Student: The target is thioredoxin from Motilimonas pumila: MMKKLILLFLLSFQAHAELNADMSVFFSYRCKPCEIMKQHLDTFAAKHQVDIHYIEVEQHPELCQQYRVTATPTLFVGEQKVEMKGLQSFQQLDQELLAMLAHLD

The starting nanobody, numbered sequentially: QVQLVETGGGLVQAGGSLRLSCATSGFTSSPDFVGWYRQAPGKERELVASIIFGDLILYADSVKGRFTISRDNAKNTISLEMNSLKPDDTAVYYCNIYTYGRGGTDNWGQGTQVTVSS

Backbone model:
């Protein structure tokens, strides 16, 4: 009885969602910056063989709350939010993404 | 209220250049997206060039290396420098500003005609 209760409690605790792709992108279907970013990131992902998980924010409100996502697009490498402030080109973004991806391992 | 007015369109021979300008007024914060779209007769409106999050620039493949988008926030102007123009560049060109938020606010100019003759 006690072992089954502990297992059920652990399973309930582990129902907490996590970001488990190389990159995750929170987006919205009616978001013009999201369309531009997706266009770029699809090319980036193909070139560098990166797994990207796209998360639609209206379908996943609990993930937005958990990861403090308040605007779209918001990019993560692993569990780390990509800082967009100060980036001035897609080349600079790619360099930052590659640096962050190298630290996942 | 945001207002967008395009100028600089016209007739030009293939290989020529044009500079489009979009005068903007009435917005109170930096937009999350500024861009140029074009629509040729019988075709869907397509993105030509855009700037997001400050200076992140994207071009359509068909205009890379020939077109340059820029923005001057002090003058409230978005520009499209078009070089090496081709007949396939013939379209109405629209300036667009998008401000992110729940519901998003999308603002369009009335368009300016660009005609490239062979």
């Amino acid at each position: 009885m006690m072992k089954k209760l502990i297992l059920l409690f652990l399973l309930s605790f582990q129902a907490h969602a996590e970001l488990n792709a190389d990159m995750s992108v929170f987006f919205s279907y009616r978001c013009k910056p999201c369309e531009i970013m997706k266009q770029h990131l699809d090319t980036f992902a193909a070139k560098h063989q990166v797994d990207i998980h796209y998360i639609e924010v209206e379908q996943h409100p609990e993930l937005c709350q958990q990861y403090r996502v308040t605007a779209t697009p918001t990019l993560f490498v692993g569990e780390q939010k990509v800082e967009m402030k100060g980036l001035q080109s897609f080349q600079q973004l790619d360099q930052e993404l590659l640096a962050m991806l190298a630290h996942l391992d | 209220q945001v207002q967008l007015v395009e100028t600089g369109g016209g007739l030009v021979q293939a290989g020529g250049s044009l500079r489009l300008s979009c005068a903007t007024s009435g917005f109170t914060s930096s937009p999350d997206f500024v861009g140029w779209y074009r629509q040729a007769p019988g075709k869907e409106r397509e993105l030509v060039a855009s700037i997001i999050f400050g200076d992140l620039i994207l071009y359509a493949d068909s205009v890379k290396g020939r077109f340059t988008i820029s923005r001057d926030n002090a003058k409230n102007t978005i520009s499209l420098e078009m070089n090496s123009l081709k007949p396939d560049d013939t379209a109405v060109y629209y300036c667009n500003i998008y401000t992110y938020g729940r519901g998003g606010t999308d603002n369009w100019g009335q368009g300016t005609q660009v005609t490239v003759s062979s």

Every structure and effect on binding here is predicted, not measured.

How does F to I at binder position 33 alter recognition of the target?

Tutor: Predicted recognition worsens. Neither design docks reliably, so contacts can't explain why.

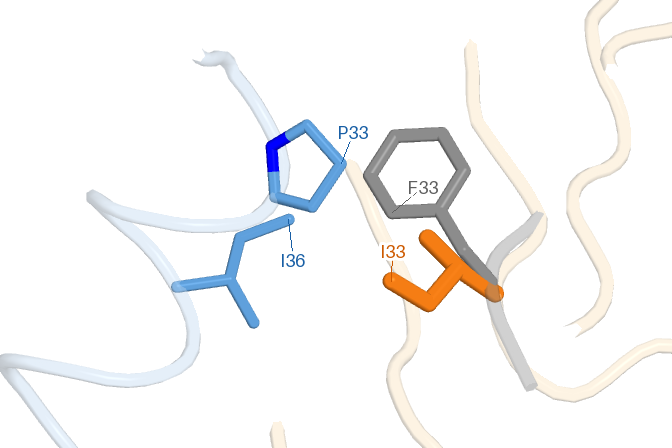
F to I at position 33 near target P33 and I36, with the parent overlaid on the variant's pose (old side chain gray, new orange, target blue). Each close-up shows one of several predicted models, with close polar atoms joined by dashes; the discussion ignores those that don't recur across predictions.

Student: So if I introduce N to G at position 96, does binding go down?

Tutor: Yes, predicted binding drops, again without a trustworthy pose to interpret.

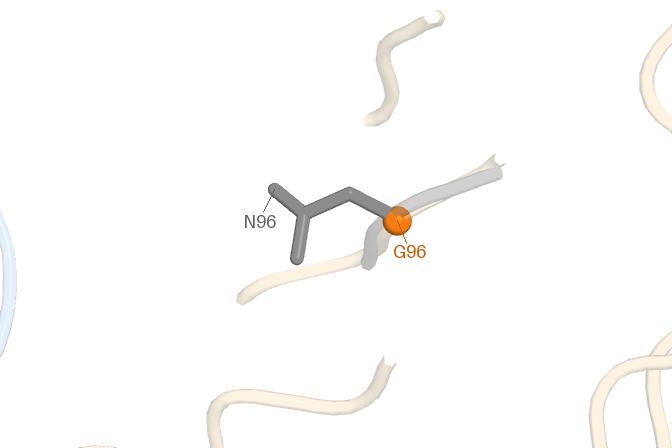
N to G at position 96, parent overlaid on the variant's pose, with no target residue nearby.

Student: Could you check whether D to W at both positions 32 and 106 gives the target a stronger partner?

Tutor: No, a weaker one is predicted. Placement stays uncertain, and the starting design remains the parent.

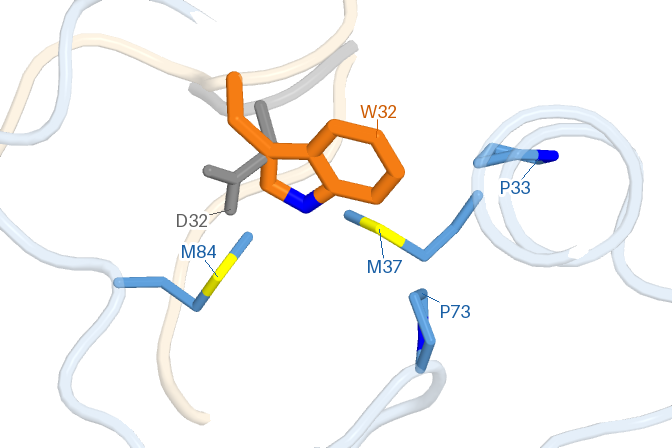
D to W at position 32 near target P33, M37, P73 and M84, parent overlaid on the variant's pose.

Student: Should I expect L to I at position 58 to boost binding?

Tutor: Yes, a boost is predicted, and this becomes the parent. A credible pose appears, with I58 against target F90. Isoleucine branches closer to the backbone, which may fit that ring better.

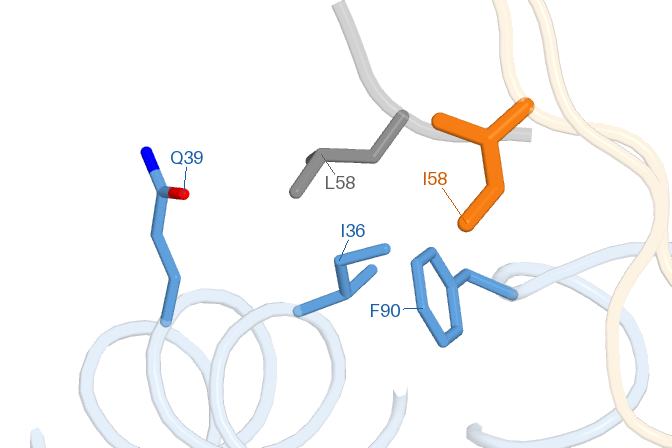
L to I at position 58 near target I36, Q39 and F90.

Student: In CDR2, F53 contacts target P33, M37, P73 and M84. In CDR3, Y98 lies along target R30 through P33, hydrogen bonding to R30's backbone. Tell me if F to Y at position 53 with Y to W at position 98 compromises binding.

Tutor: No, modelled binding is about the same, so the parent stays. Y53 keeps only target M84, while W98 loses R30. Binder I52 and Y100 also lose target I36 and A71, respectively.

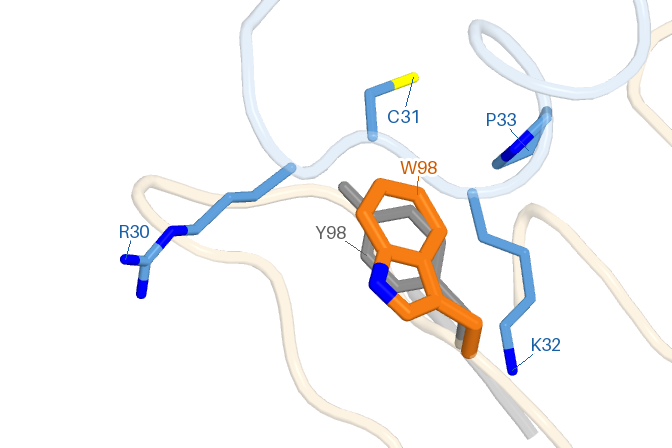
Y to W at position 98 near target R30 through P33.

Student: And Y to W at position 98 alone: good idea or bad?

Tutor: Good idea; predicted affinity rises, and we keep it. W98 covers target C31, K32 and P33, where its broader ring may outweigh the lost hydrogen bond. That suggests Y53 cancels the gain, perhaps by bringing a hydroxyl into a nonpolar patch.

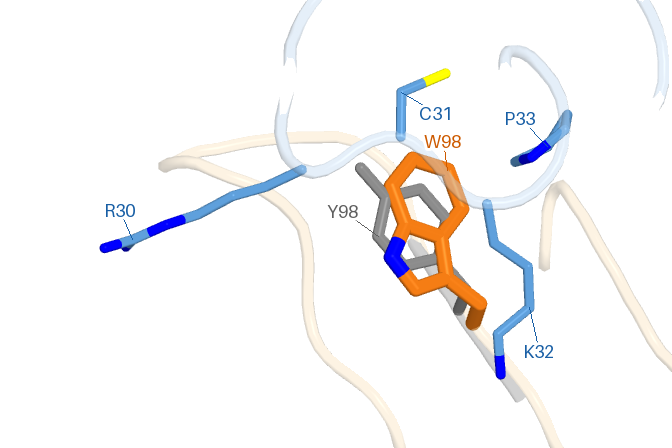
Y to W at position 98 near target R30 through P33.

Student: CDR2's L56 rests against target L87 through F90, with a backbone hydrogen bond to L87. How does L to Y at position 56 alter recognition?

Tutor: Predicted recognition worsens sharply, leaving no reliable pose. The rigid ring may be too bulky there.

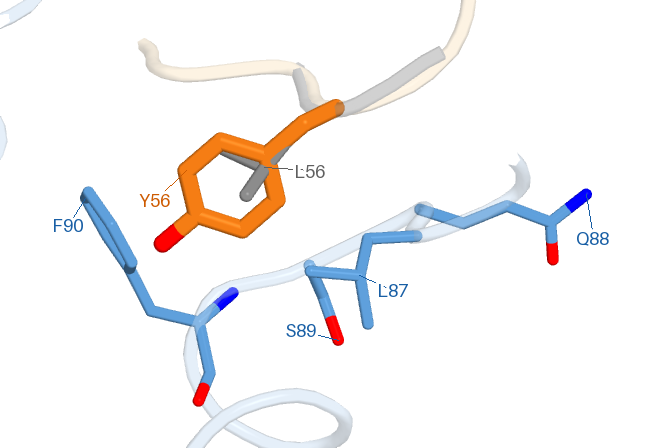
L to Y at position 56, overlaid on the parent's pose near target L87 through F90.

Student: Binder I57 bonds backbone to backbone with target Q88, and CDR3's D106 forms a salt bridge with target K32. If I introduce I to E at position 57 and D to Y at position 106, does binding go down?

Tutor: Yes, predicted binding plunges and docking becomes uncertain. Losing the charge pair is a plausible cause, though either mutation could contribute.

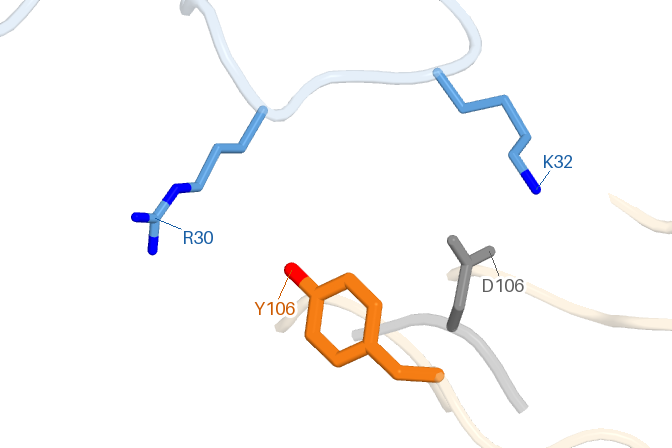
D to Y at position 106, overlaid on the parent's pose near target R30 and K32.

Student: Does replacing just that aspartate, D to W at position 106, make a stronger partner?

Tutor: No, a far weaker one is predicted, with no dependable placement. Target K32 seems to want a negative charge opposite it, which neither aromatic residue supplies.

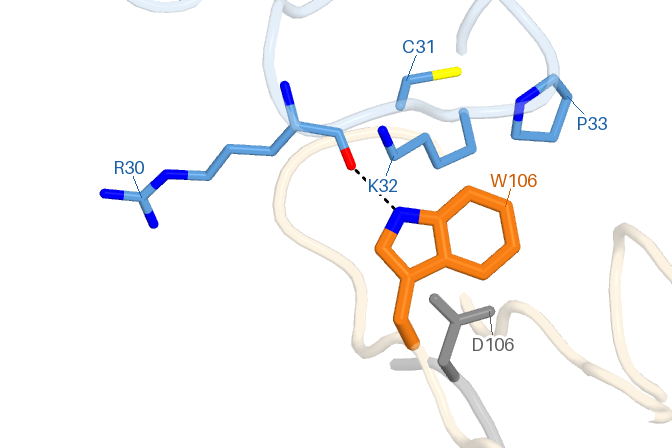
D to W at position 106 near target R30 through P33.

Student: CDR1's D32 grazes target P33, and CDR3's Y100 contacts target A71 and T72. Should I expect a boost from D to Y at position 32 with Y to R at position 100?

Tutor: No, expect a steep decline. Y32 gains target A71 through P73, and binder R102 reaches target V57, C64 and T70. But R100 only brushes A71, and W98 loses target K32. The new contacts may come at the expense of more valuable ones.

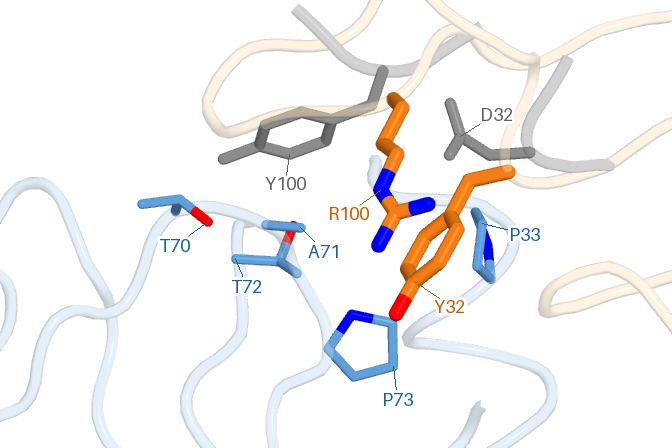
D to Y at position 32 and Y to R at position 100 near target P33 and T70 through P73.

Student: Tell me if changing only that tyrosine, Y to F at position 100, compromises binding.

Tutor: Yes, predicted binding suffers. F100 still meets target A71 and T72, so the contacts don't explain it, though the missing hydroxyl suggests a polar tip matters.

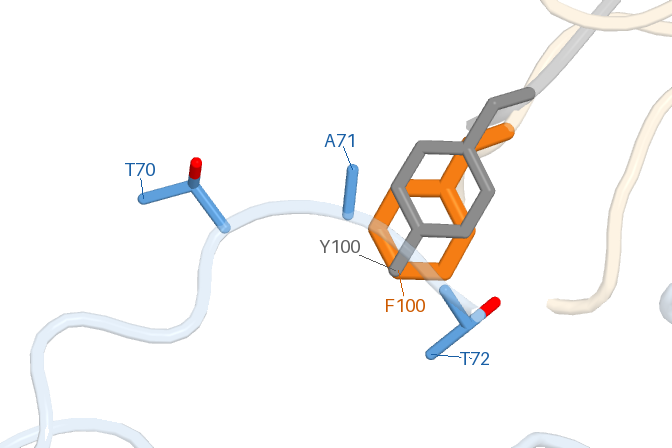
Y to F at position 100 near target T70, A71 and T72.

Student: CDR1's F33 touches target K32 and I36, and I57 has its backbone bond. F to I at position 33 with I to P at position 57: good idea or bad?

Tutor: Bad idea; computed binding falls heavily, with no convincing pose. Proline constrains the backbone and cannot donate a hydrogen bond, while I33 also fares worse in the starting design, so both may hurt.

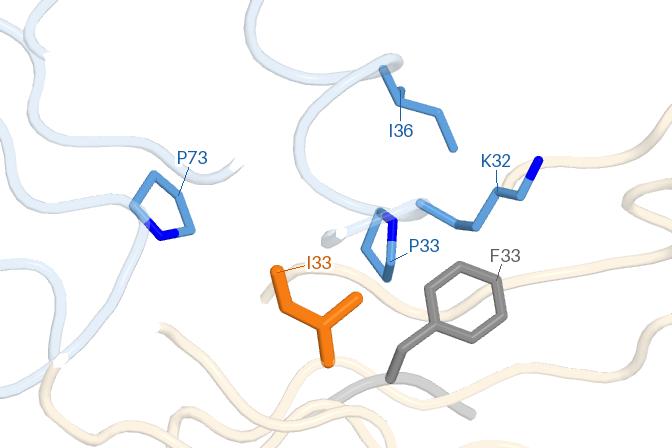
F to I at position 33 near target K32, P33, I36 and P73.

Student: Binder L56 lines target L87 through F90, and W98 covers target C31 through P33. How does L to T at position 56 with W to F at position 98 alter recognition?

Tutor: Modelled recognition is much worse, and the pose is uncertain. Smaller side chains may underfill both patches, but their effects can't be separated.

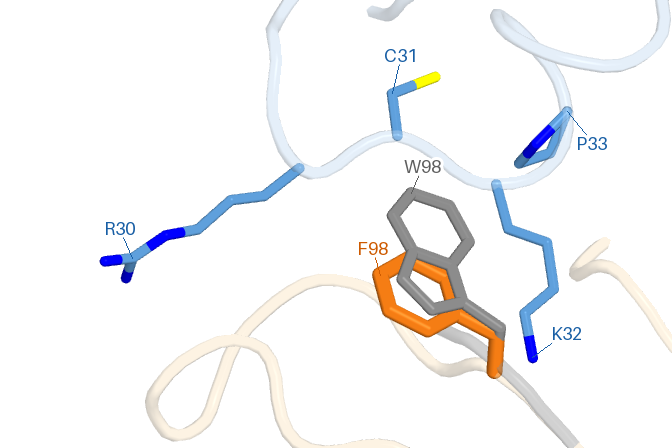
W to F at position 98, overlaid on the parent's pose near target R30 through P33.

Student: If I introduce I to S at position 57, where the backbone bonds to target Q88, does binding go down?

Tutor: No, predicted binding holds roughly steady, and the parent stays. S57 only skims Q88, so neither that bond nor the isoleucine side chain seems essential.

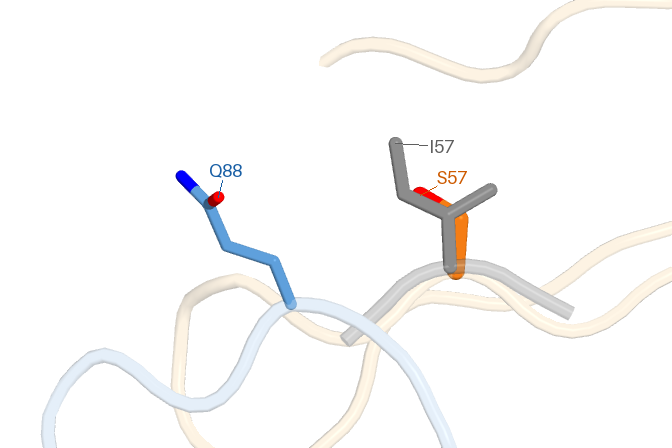
I to S at position 57 near target Q88.

Student: Binder I58 leans on target F90, and Y100 on target A71 and T72. Could you check whether I to A at position 58 with Y to Q at position 100 makes a stronger partner?

Tutor: Yes, a stronger one is predicted, and it becomes the parent. Q100 keeps A71 and hydrogen bonds to T72's backbone, consistent with a neutral polar tip helping. A58 merely grazes target I36, while binder I52 picks up F90. Binder F53 loses target P33, and L56 loses target Q88 and its bond to L87. Neither mutation earns the credit alone.

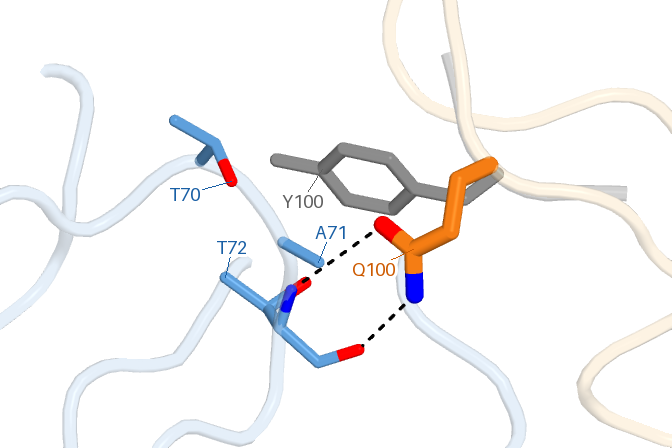
Y to Q at position 100 near target T70, A71 and T72.

Student: Binder F53 now touches target P73 and M84, and CDR3's N96 hydrogen bonds to target K32. Should I expect a boost from F to I at position 53 with N to I at position 96?

Tutor: Yes, a boost is expected, and both carry forward. I53 keeps those contacts, and I96 nestles against K32, which loses its hydrogen bonds to position 96 and binder Y37. Packing along lysine's hydrocarbon stem may compensate, or I53 may simply fit better.

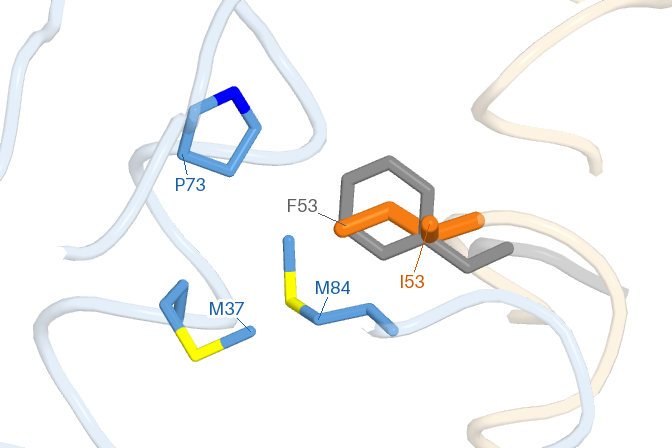
F to I at position 53 near target M37, P73 and M84.

Student: Binder L56 still contacts target L87, S89 and F90. Tell me if L to M at position 56 compromises binding.

Tutor: No, predicted binding is essentially intact; we keep the parent. M56 trades L87 for target L93, and binder G103's backbone bonds to target S28. Flexible, nonpolar methionine seems a fair substitute for leucine.

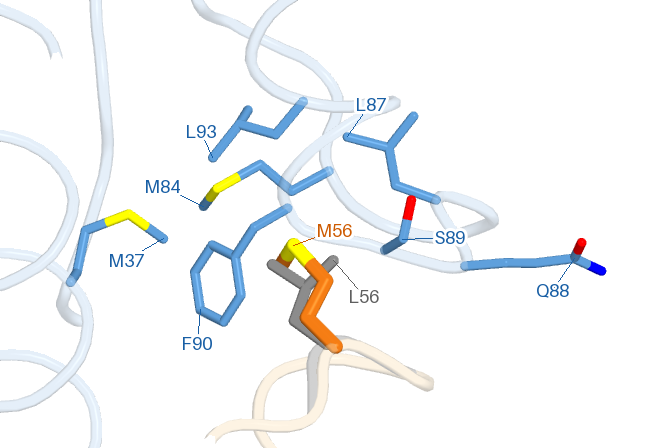
L to M at position 56 near target L87 through F90 and L93.

Student: Binder F33 sits against target K32, P33 and I36, while CDR3's G104 has no consistent contact. F to Y at position 33 with G to L at position 104: good idea or bad?

Tutor: Bad idea; predicted binding drops sharply. Both positions' contacts are unchanged and binder L56 regains target Q88, so contacts don't explain it. Burying a hydroxyl or losing glycine's flexibility might.

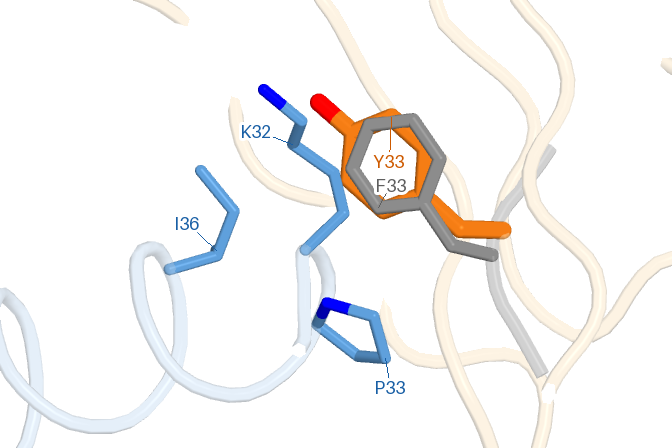
F to Y at position 33 near target K32, P33 and I36.

Student: Which design comes out best?

Tutor: The one carrying I53, A58, I96, W98 and Q100, which docks confidently and is predicted to bind far better than the start: QVQLVETGGGLVQAGGSLRLSCATSGFTSSPDFVGWYRQAPGKERELVASIIIGDLIAYADSVKGRFTISRDNAKNTISLEMNSLKPDDTAVYYCIIWTQGRGGTDNWGQGTQVTVSS

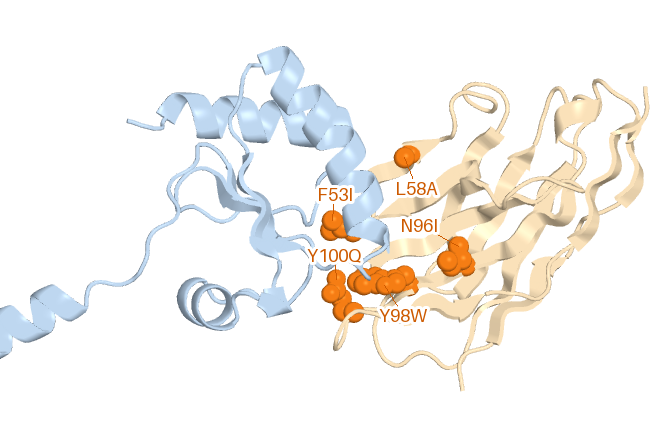
The final complex, target pale blue and binder pale orange, with side chains that differ from the start as orange spheres.

Student: So what does this target want from a binder?

Tutor: The predictions favor surrounding target K32 with a negative charge from D106, aliphatic packing from I96, and the rings of F33 and W98. In the final model, W98 also hydrogen bonds to target R30's backbone. They favor medium-sized nonpolar side chains in CDR2, with I53 on target P73 and M84, and I52 and L56 on target F90. At position 100, a neutral polar group appears to suit target T72's backbone.

They disfavor aromatics at binder position 106, tyrosine at 56, phenylalanine at 100 and isoleucine at 33. Position 57 tolerates serine. Glutamate or proline there, arginine at 100, tyrosine at 33 and leucine at 104 are suspect, though only tested alongside other mutations.